A threonine that begins a Thr-Thr-Gly loop is the landmark of this site on the target, a ComF family protein. The loop presents hydroxyl and backbone groups, and the surrounding surface mixes basic and hydrophobic side chains.

Target sequence: MNVIRDLISGAWTGALDLVFAPICVACREPVSTTEPERIVCRVCWTRCRPLPAPRCDRCWGPVPAREDPRPKCRTCGEWPAAVRSIRSAFVMGTEPRALVHALKYGGWRAAAEPMSARMAAMTWPRDVDDEARLVVAVPTSRSRLRERGYNQAVLLADGFARRTGRASAPGLLVRTRASATQTALHPGERKANVARAFTAPAAGAGELRGEHVILVDDVWTTGATALACSQALLEAGARVVSVATFARVIPELER

Starting minibinder, 63 residues: MFELSPAYERFLDRFHETLTRRNAEDARRFERFLDKYRGDDEIEEDLFDFLFDADQRARARRR

Predicted complex (target, then binder):
Amino acid sequence: MNVIRDLISGAWTGALDLVFAPICVACREPVSTTEPERIVCRVCWTRCRPLPAPRCDRCWGPVPAREDPRPKCRTCGEWPAAVRSIRSAFVMGTEPRALVHALKYGGWRAAAEPMSARMAAMTWPRDVDDEARLVVAVPTSRSRLRERGYNQAVLLADGFARRTGRASAPGLLVRTRASATQTALHPGERKANVARAFTAPAAGAGELRGEHVILVDDVWTTGATALACSQALLEAGARVVSVATFARVIPELER
Amino acid sequence: MFELSPAYERFLDRFHETLTRRNAEDARRFERFLDKYRGDDEIEEDLFDFLFDADQRARARRR
């Protein structure tokens, strides 16, 4: 029965645009029906700012201009060498935050396509481009999955992998079902909770063995989640991990 | 074994300082958030929600 579907997919989409013009998720103004993405207007995309130069070649974090060369970056110098590189498409701000929020809470799964397109345009060190063939999403909790109906990091990872010619394997990393009741009672034990929240199940270890994995999430805040995920992948046999996010929170640059 | 604690704490301090310059009530909200959620394995999701609400309040004040 394709008649109803054809009406919905073709003519009805055009009719909905006439009655319910697309609204930019960030500025709340109408989006021209000629815009290919219809979720964020061109002006708001120009307000999504890349991380400012100069940047650390490893973690992409801003570094002070004209600072003497350092043996270690202040942000990533203490990370394990096997966490090879981090890339974020934009500094977090009003417009990227609205997109991430719409993807997390608004049911706007279609936002993942233009967001992952921007992530796919990021540049990596040559060895990462040459080696990294496998993409894994940061897993979300069961309660958030039930509330949202999807893991937004998987949608971004799938779009990113497709656009960069890589393979997406979302089941290779999962959240553990740790009992939080006792660990939540002591400050020292609470600090260890995020470090133990993730595991790579043994069933997927063959796929991970020796691989340079790109881990995908929507936002980099403290980095604790991405680093804990990276540790779990490395313990399961991945050789190297790089991280891709749509946005990164940099406190001094918040608008 | 990752060295998460020092970088984590430096990030939170930097963000608290930024909020304090922008709006003292938001800085106090952040202090209460940290007291409630530090150590929760979903703290980064909850931090995003906090930051989104803070941005919405800041936009409302500029109107």
């Amino acid at each position: 029965m394709n008649v109803i579907r054809d009406l919905i997919s073709g003519a009805w989409t055009g009719a909905l645009d006439l009655v319910f013009a697309p609204i930019c998720v960030a500025c709340r103004e109408p989006v021209s029906t000629t815009e290919p993405e219809r979720i964020v207007c061109r002006v708001c995309w120009t307000r999504c700012r890349p991380l400012p130069a100069p940047r650390c070649d490893r973690c992409w974090g801003p570094v002070p201009a004209r600072e003497d060369p350092r043996p270690k970056c202040r942000t990533c110098g203490e990370w394990p060498a096997a966490v090879r590189s981090i890339r974020s498409a934009f500094v977090m701000g009003t417009e990227p935050r609205a997109l991430v929020h719409a993807l997390k809470y608004g049911g706007w799964r279609a936002a993942a396509e233009p967001m992952s397109a921007r992530m796919a345009a990021m540049t990596w060190p040559r060895d990462v481009d040459d080696e990294a063939r496998l993409v894994v999403a940061v897993p979300t909790s069961r309660s958030r999955l039930r509330e949202r109906g999807y893991n937004q990091a998987v949608l971004l990872a799938d779009g990113f992998a497709r656009r960069t010619g890589r393979a997406s394997a979302p089941g290779l990393l999962v959240r553990t079902r740790a009992s939080a009741t006792q660990t939540a009672l002591h400050p020292g034990e609470r600090k260890a909770n995020v470090a133990r929240a993730f595991t790579a199940p043994a069933a997927g270890a063959g796929e991970l063995r020796g691989e340079h994995v790109i881990l995908v999430d929507d936002v980099w805040t403290t980095g604790a989640t991405a680093l804990a995920c990276s540790q779990a992948l490395l313990e399961a046999g991945a050789r190297v991990v790089s991280v891709a996010t749509f946005a990164r929170v940099i406190p001094e640059l918040e608008r | 074994m990752f060295e998460l604690s020092p970088a984590y704490e430096r990030f939170l301090d930097r963000f608290h300082e930024t909020l304090t310059r922008r709006n003292a009530e938001d800085a106090r909200r952040f202090e209460r958030f940290l007291d409630k959620y530090r150590g929760d394995d979903e703290i980064e999701e909850d931090l995003f929600d906090f930051l989104f609400d803070a941005d919405q309040r800041a936009r409302a004040r500029r109107r």

Every structure and outcome here comes from computation, with nothing measured. Each trial mutates the binder, starting from the best design so far, and is judged against that design.

Problem: Binder F15, in helix 1, rests against target P251 and E254. How does F15P fare?

Solution: The calculation disfavors it, and it is dropped. Proline makes no lasting target contact, and binder T18 and L51 lose touch with target P251 and V249, respectively. Lacking a backbone NH, proline probably distorts the helix.

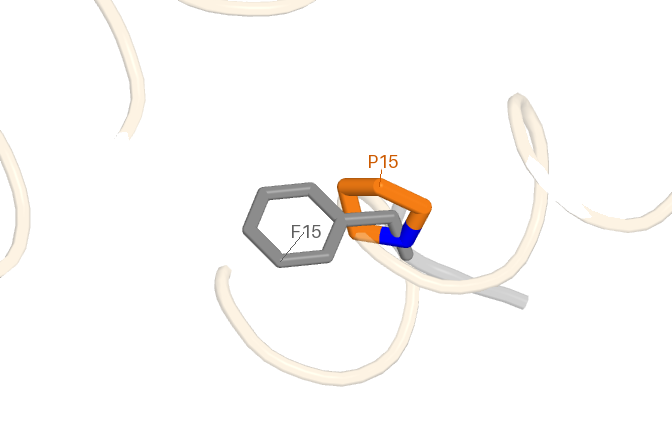
F15P, with the old binder laid onto the new pose: the old side chain is gray, the new one orange, and target residues, otherwise blue, are too distant to be drawn. Throughout, dashed lines are the polar contacts of just the one model drawn; a bond that most other predictions lack is treated as absent in the text.

Problem: Binder F11, in helix 1, covers target T221, T222, V249 and P251. Binder E44, in helix 3, hydrogen-bonds to target T221, T222 and T225 and the backbone from T222 to A224. What follows from F11S with E44L?

Solution: The pair is predicted to be severely damaging and is discarded. No reliable bound arrangement emerges. Leucine's side chain cannot hydrogen-bond and serine offers little packing surface, so either mutation could be responsible.

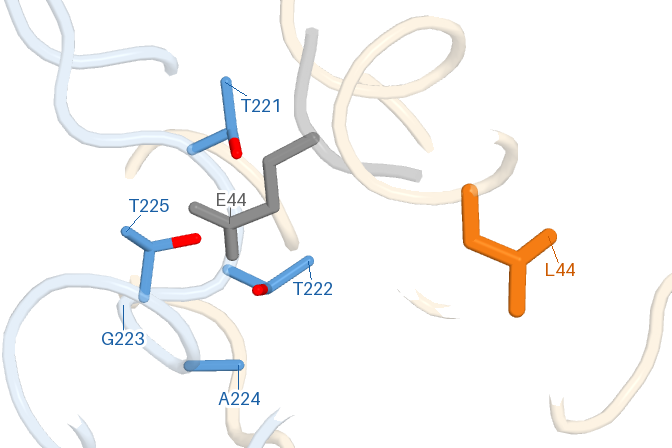
E44L laid onto the earlier design's pose, with target T221 through T225.

Problem: In a binder loop, G39 grazes target R190 and N193, while D41 touches target A197 and holds R175 by a salt bridge and a backbone hydrogen bond. What do G39Q and D41F do?

Solution: Predicted affinity is much lower, so neither is kept. Q39 meets target A184, and F41 lies against target A178, N193, V194 and A197. This packing apparently cannot replace the bonds to R175, though losing a flexible glycine may also strain the loop.

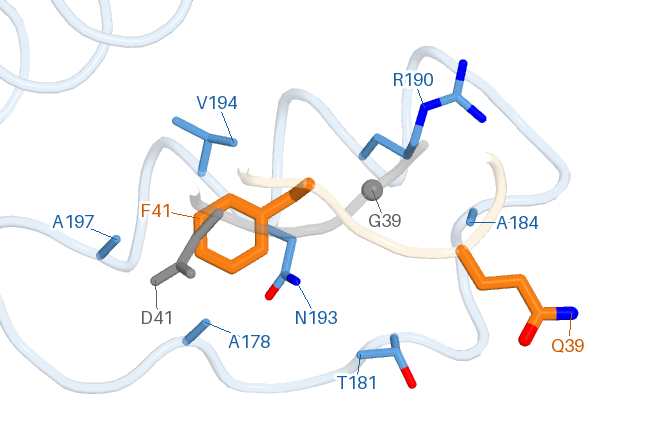
D41F and G39Q, with target A178, A184, R190, N193, V194 and A197.

Problem: Binder R22, in helix 1, only brushes target E254 and R255, and binder F52, in helix 3, leans on target R97 and H101. How do R22E and F52Y compare?

Solution: They are predicted to be tolerated, without a gain, and are not carried forward. E22 has no persistent partner, while Y52 retains the same packing. A marginal contact lost and an aromatic ring preserved plausibly amount to little change.

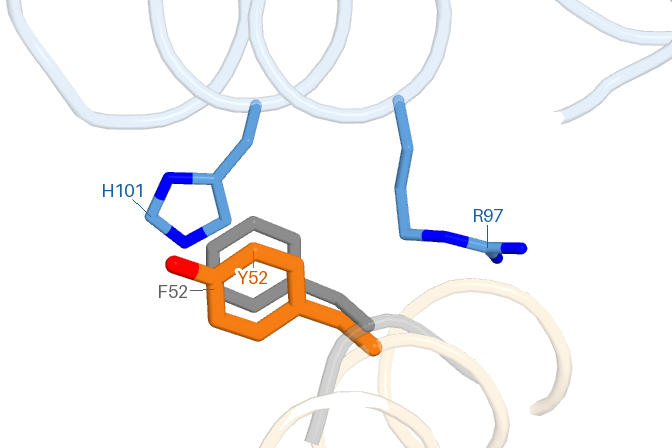
F52Y beside target R97 and H101.

Problem: Binder loop residue L4 touches target L227, and binder R59, in helix 3, touches target T94. What is the effect of L4F with R59M?

Solution: Predicted affinity is about the same, and the starting design stays. F4 reaches target K191 as well as L227, but M59 has no steady contact, and binder D55 loses its hydrogen bond to target T94. Small gains and losses may cancel.

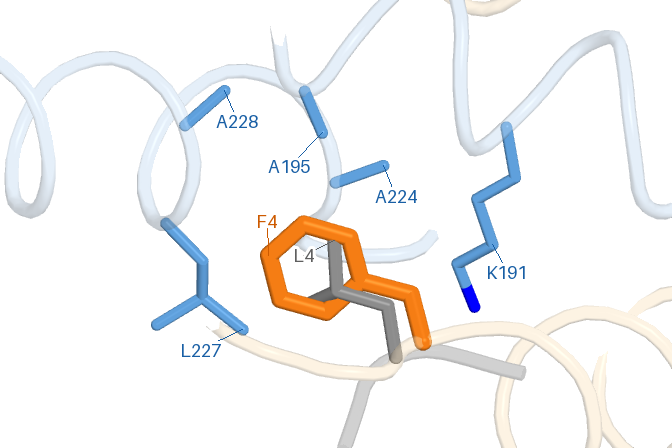
L4F near target K191, A195 and L227.

Problem: Binder D49, in helix 3, sits against target Y105 and hydrogen-bonds to it. What happens with D49Y?

Solution: The mutation is predicted to destabilize the complex and is set aside. Y49 still touches Y105 but loses the hydrogen bond, and binder D55 and R59 lose contacts with target T94. A small acid may suit this basic neighborhood better than a bulky ring.

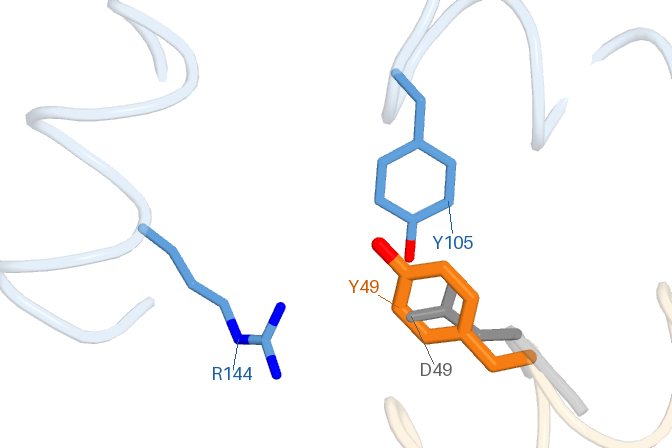
D49Y with target Y105 and R144.

Problem: Binder G39 skims target R190 and N193, and binder E44 hydrogen-bonds along the target's threonine loop. Where does G39D with E44S lead?

Solution: Predicted affinity is lower, and both are dropped. D39 rests on target R190, while S44 hydrogen-bonds only to target T221. Losing the carboxylate's network is the likely cost, although the mutations are not tested separately.

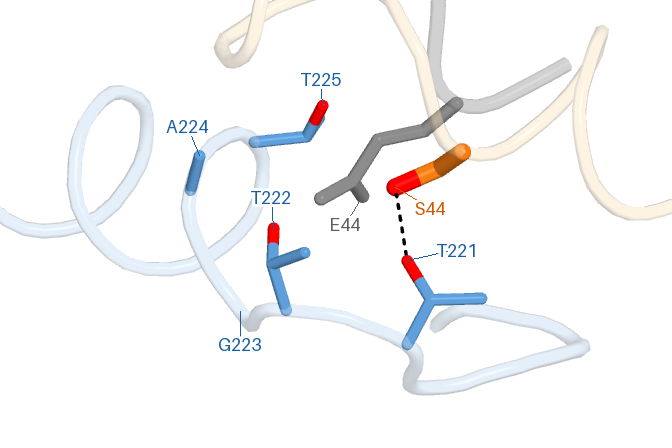
E44S with target T221 through T225.

Problem: Binder E44 bonds to the hydroxyls of target T221, T222 and T225 and to nearby backbone. How is E44D alone judged?

Solution: It is favored by the calculation and enters the best design so far. D44 hydrogen-bonds to both side chain and backbone of target T222 and T225, and nestles against T221 and T225. The shorter side chain may seat its carboxylate more snugly, with less flexibility to lose.

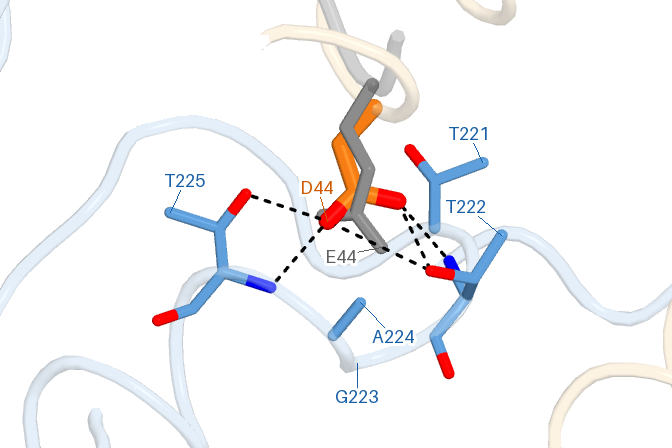
E44D with target T221 through T225.

Problem: Binder F15 contacts target P251 and E254. Binder D55, in helix 3, hydrogen-bonds to target T94 and forms a salt bridge with R97. What comes of F15L with D55E?

Solution: The pair is predicted to be advantageous, and both are carried forward. L15 keeps the ring's partners, while E55 preserves the polar bonds and adds packing against target T94. Glutamate's reach may help, and both new residues suit helices, but the credit cannot be divided.

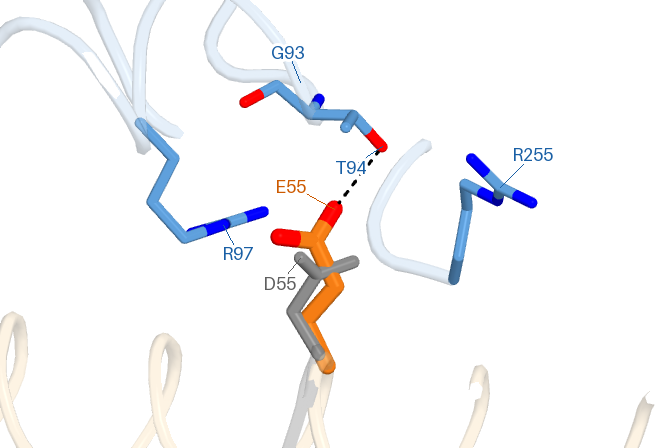
D55E with target G93, T94, R97 and R255.

Problem: Binder D44 is hydrogen-bonded into the target's threonine loop, and binder L51, in helix 3, lies against target V249. What do D44T and L51E bring?

Solution: The calculation strongly disfavors them, and neither is kept. The binder cannot be placed with confidence, so there are no contacts to interpret. Removing the carboxylate from the loop and putting a charge beside a valine are both plausible causes.

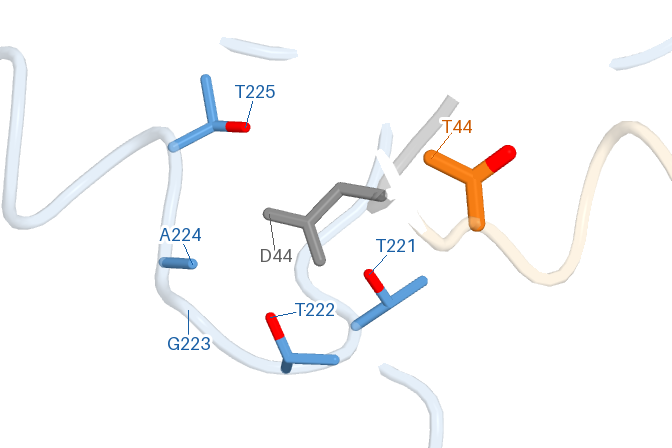
D44T laid onto the earlier design's pose, with target T221 through T225.

Problem: Binder F48, in helix 3, sits among target M92, R97, V100, H101, K104 and V219, and binder E55 engages target T94 and R97. How does F48S with E55W turn out?

Solution: It is predicted to destabilize the complex greatly and is rejected. S48 hardly reaches the target, and W55 lies on target R97 and E254 without the former hydrogen bond or salt bridge. An emptied hydrophobic pocket and the lost polar bonds may both contribute.

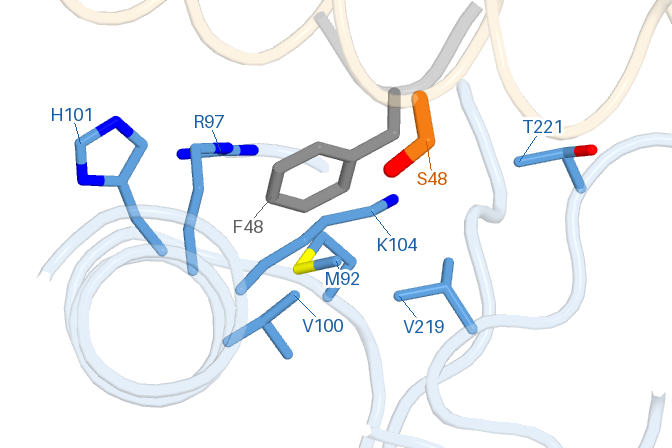
F48S among target M92, R97, V100, H101, K104 and V219.

Problem: Binder E42, early in helix 3, forms a salt bridge with target R144. What does E42D change?

Solution: Predicted affinity is essentially unchanged, so E42 remains. D42 pairs with both R144 and R175 of the target. Either acid seems able to serve these flexible arginines, and an added salt bridge need not mean a gain.

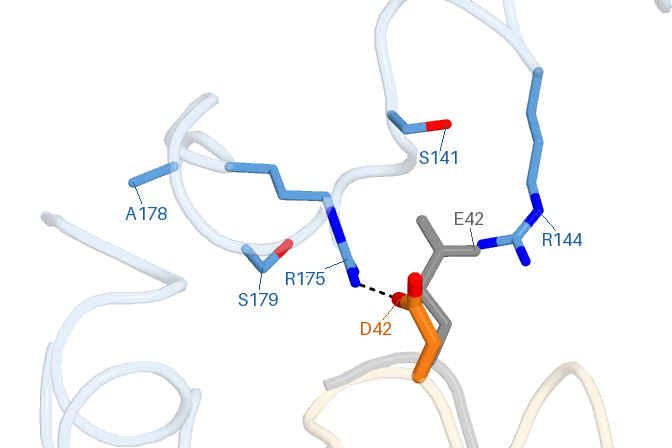
E42D with target S141, R144 and R175.

Problem: Binder E45, in helix 3, forms salt bridges with target K104, R144 and R148, and binder F48 fills the pocket by target V100 and V219. What results from E45R with F48V?

Solution: The pair is predicted to be tolerated, with no advantage, and is not adopted. R45 merely grazes target K104, and V48 touches only target V219. Binder D49 gains a salt bridge to target K104, which may compensate in part, but the contacts do not explain why the losses cost so little.

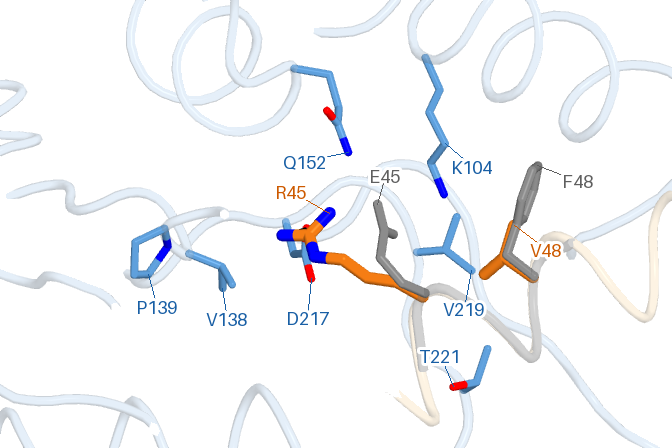
E45R and F48V, with target K104, D217, V219 and T221.

Problem: The ring of binder F11 lies across target T221, T222, V249 and P251. How does F11Q compare?

Solution: The calculation has no clear preference, and F11 stays. Q11 still touches target T222 and P251 and hydrogen-bonds to the backbone of T221 and V249. These polar bonds may offset the lost ring.

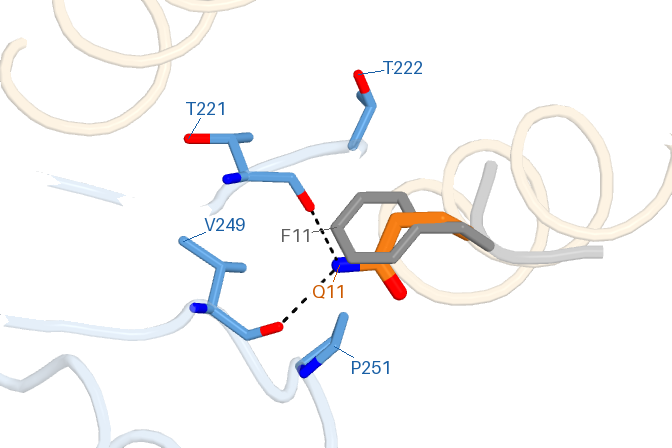
F11Q with target T221, T222, V249 and P251.

Problem: Binder A27, in helix 2, has no regular target partner, while binder D46, in helix 3, forms a salt bridge with target R144. What is the outcome of A27G with D46A?

Solution: Predicted affinity is higher, and both join the best design so far. Neither new residue steadily contacts the target, though binder L47 now meets target T221. The contacts offer no clear explanation. Alanine might steady helix 3 or ease repulsion among its acids, but neither mutation is isolated.

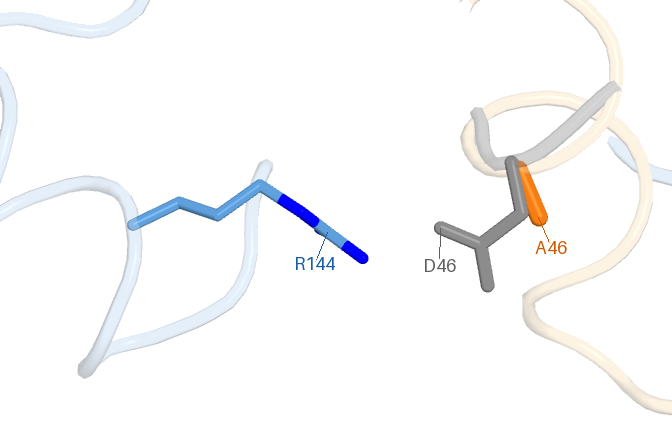
D46A beside target R144.

Problem: Binder loop residue F2 now rests on target F198, A224, T225 and A228, and binder F52 on target R97 and H101. What do F2R and F52Y do together?

Solution: They leave predicted affinity about level and are not retained. R2 only brushes target A195, while Y52 keeps both partners. The packing of F2 therefore seems dispensable, perhaps because the chain end is mobile.

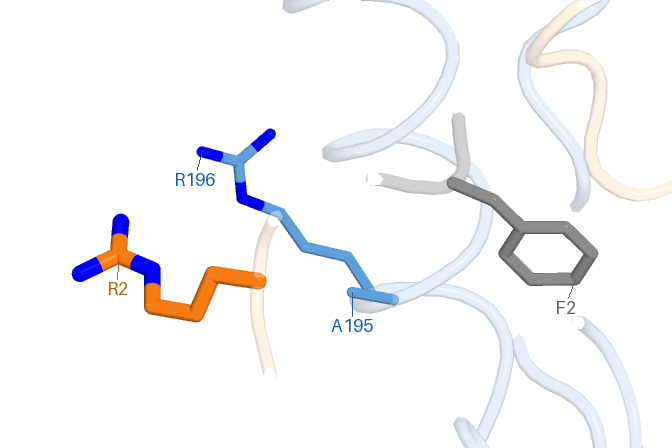
F2R, with the old binder laid onto the new pose, near target A195 and R196.

Problem: Binder F52 lies against target R97 and H101. How does F52Y fare by itself?

Solution: It is predicted to be neutral, so F52 stays. Y52 touches the same residues, and its hydroxyl finds no hydrogen bond with the target, suggesting that the ring does the work.

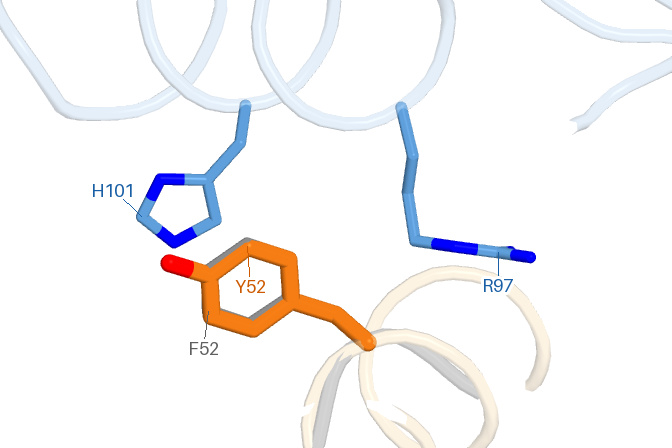
F52Y with target R97 and H101.

The best design overall carries E44D, F15L, D55E, A27G and D46A, and the calculation strongly favors it over the start.

Final sequence: MFELSPAYERFLDRLHETLTRRNAEDGRRFERFLDKYRGDDEIDEALFDFLFDAEQRARARRR

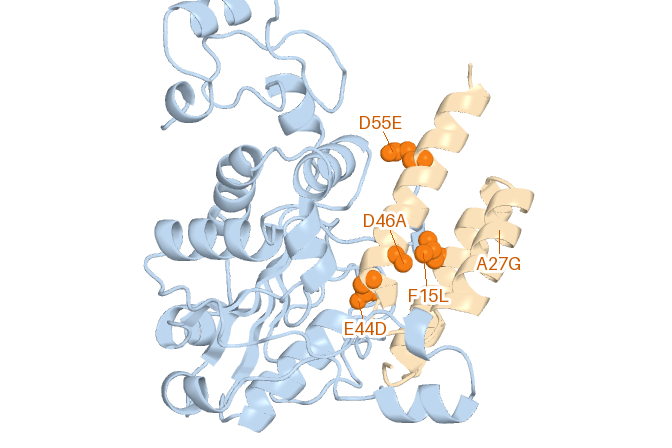
The whole final complex, with the target pale blue, the binder pale orange and side chains that differ from the start as orange spheres.

Against this target, the predictions most clearly favor a carboxylate at binder position 44, preferably aspartate, hydrogen-bonded to target T221, T222 and T225. They also favor binder D49 facing target Y105 and, on evidence from paired mutations, binder D41 facing target R175 and binder E55 facing target T94 and R97. Not every salt bridge is needed: binder position 42 accepts either acid, and E45 and D46 can each be replaced in the pairs tried.

For packing, the predictions suggest a hydrophobic side chain at binder position 48 near target V219, either phenylalanine or, alongside E45R, valine. Binder position 52 takes phenylalanine or tyrosine against target R97 and H101. Near target P251, binder position 11 takes phenylalanine or glutamine, and leucine suits position 15. The predictions disfavor proline at binder position 15 and tyrosine at 49, as well as the combinations that remove the acid at 41 or 44, put serine at 11 or 48, or place glutamate at 51.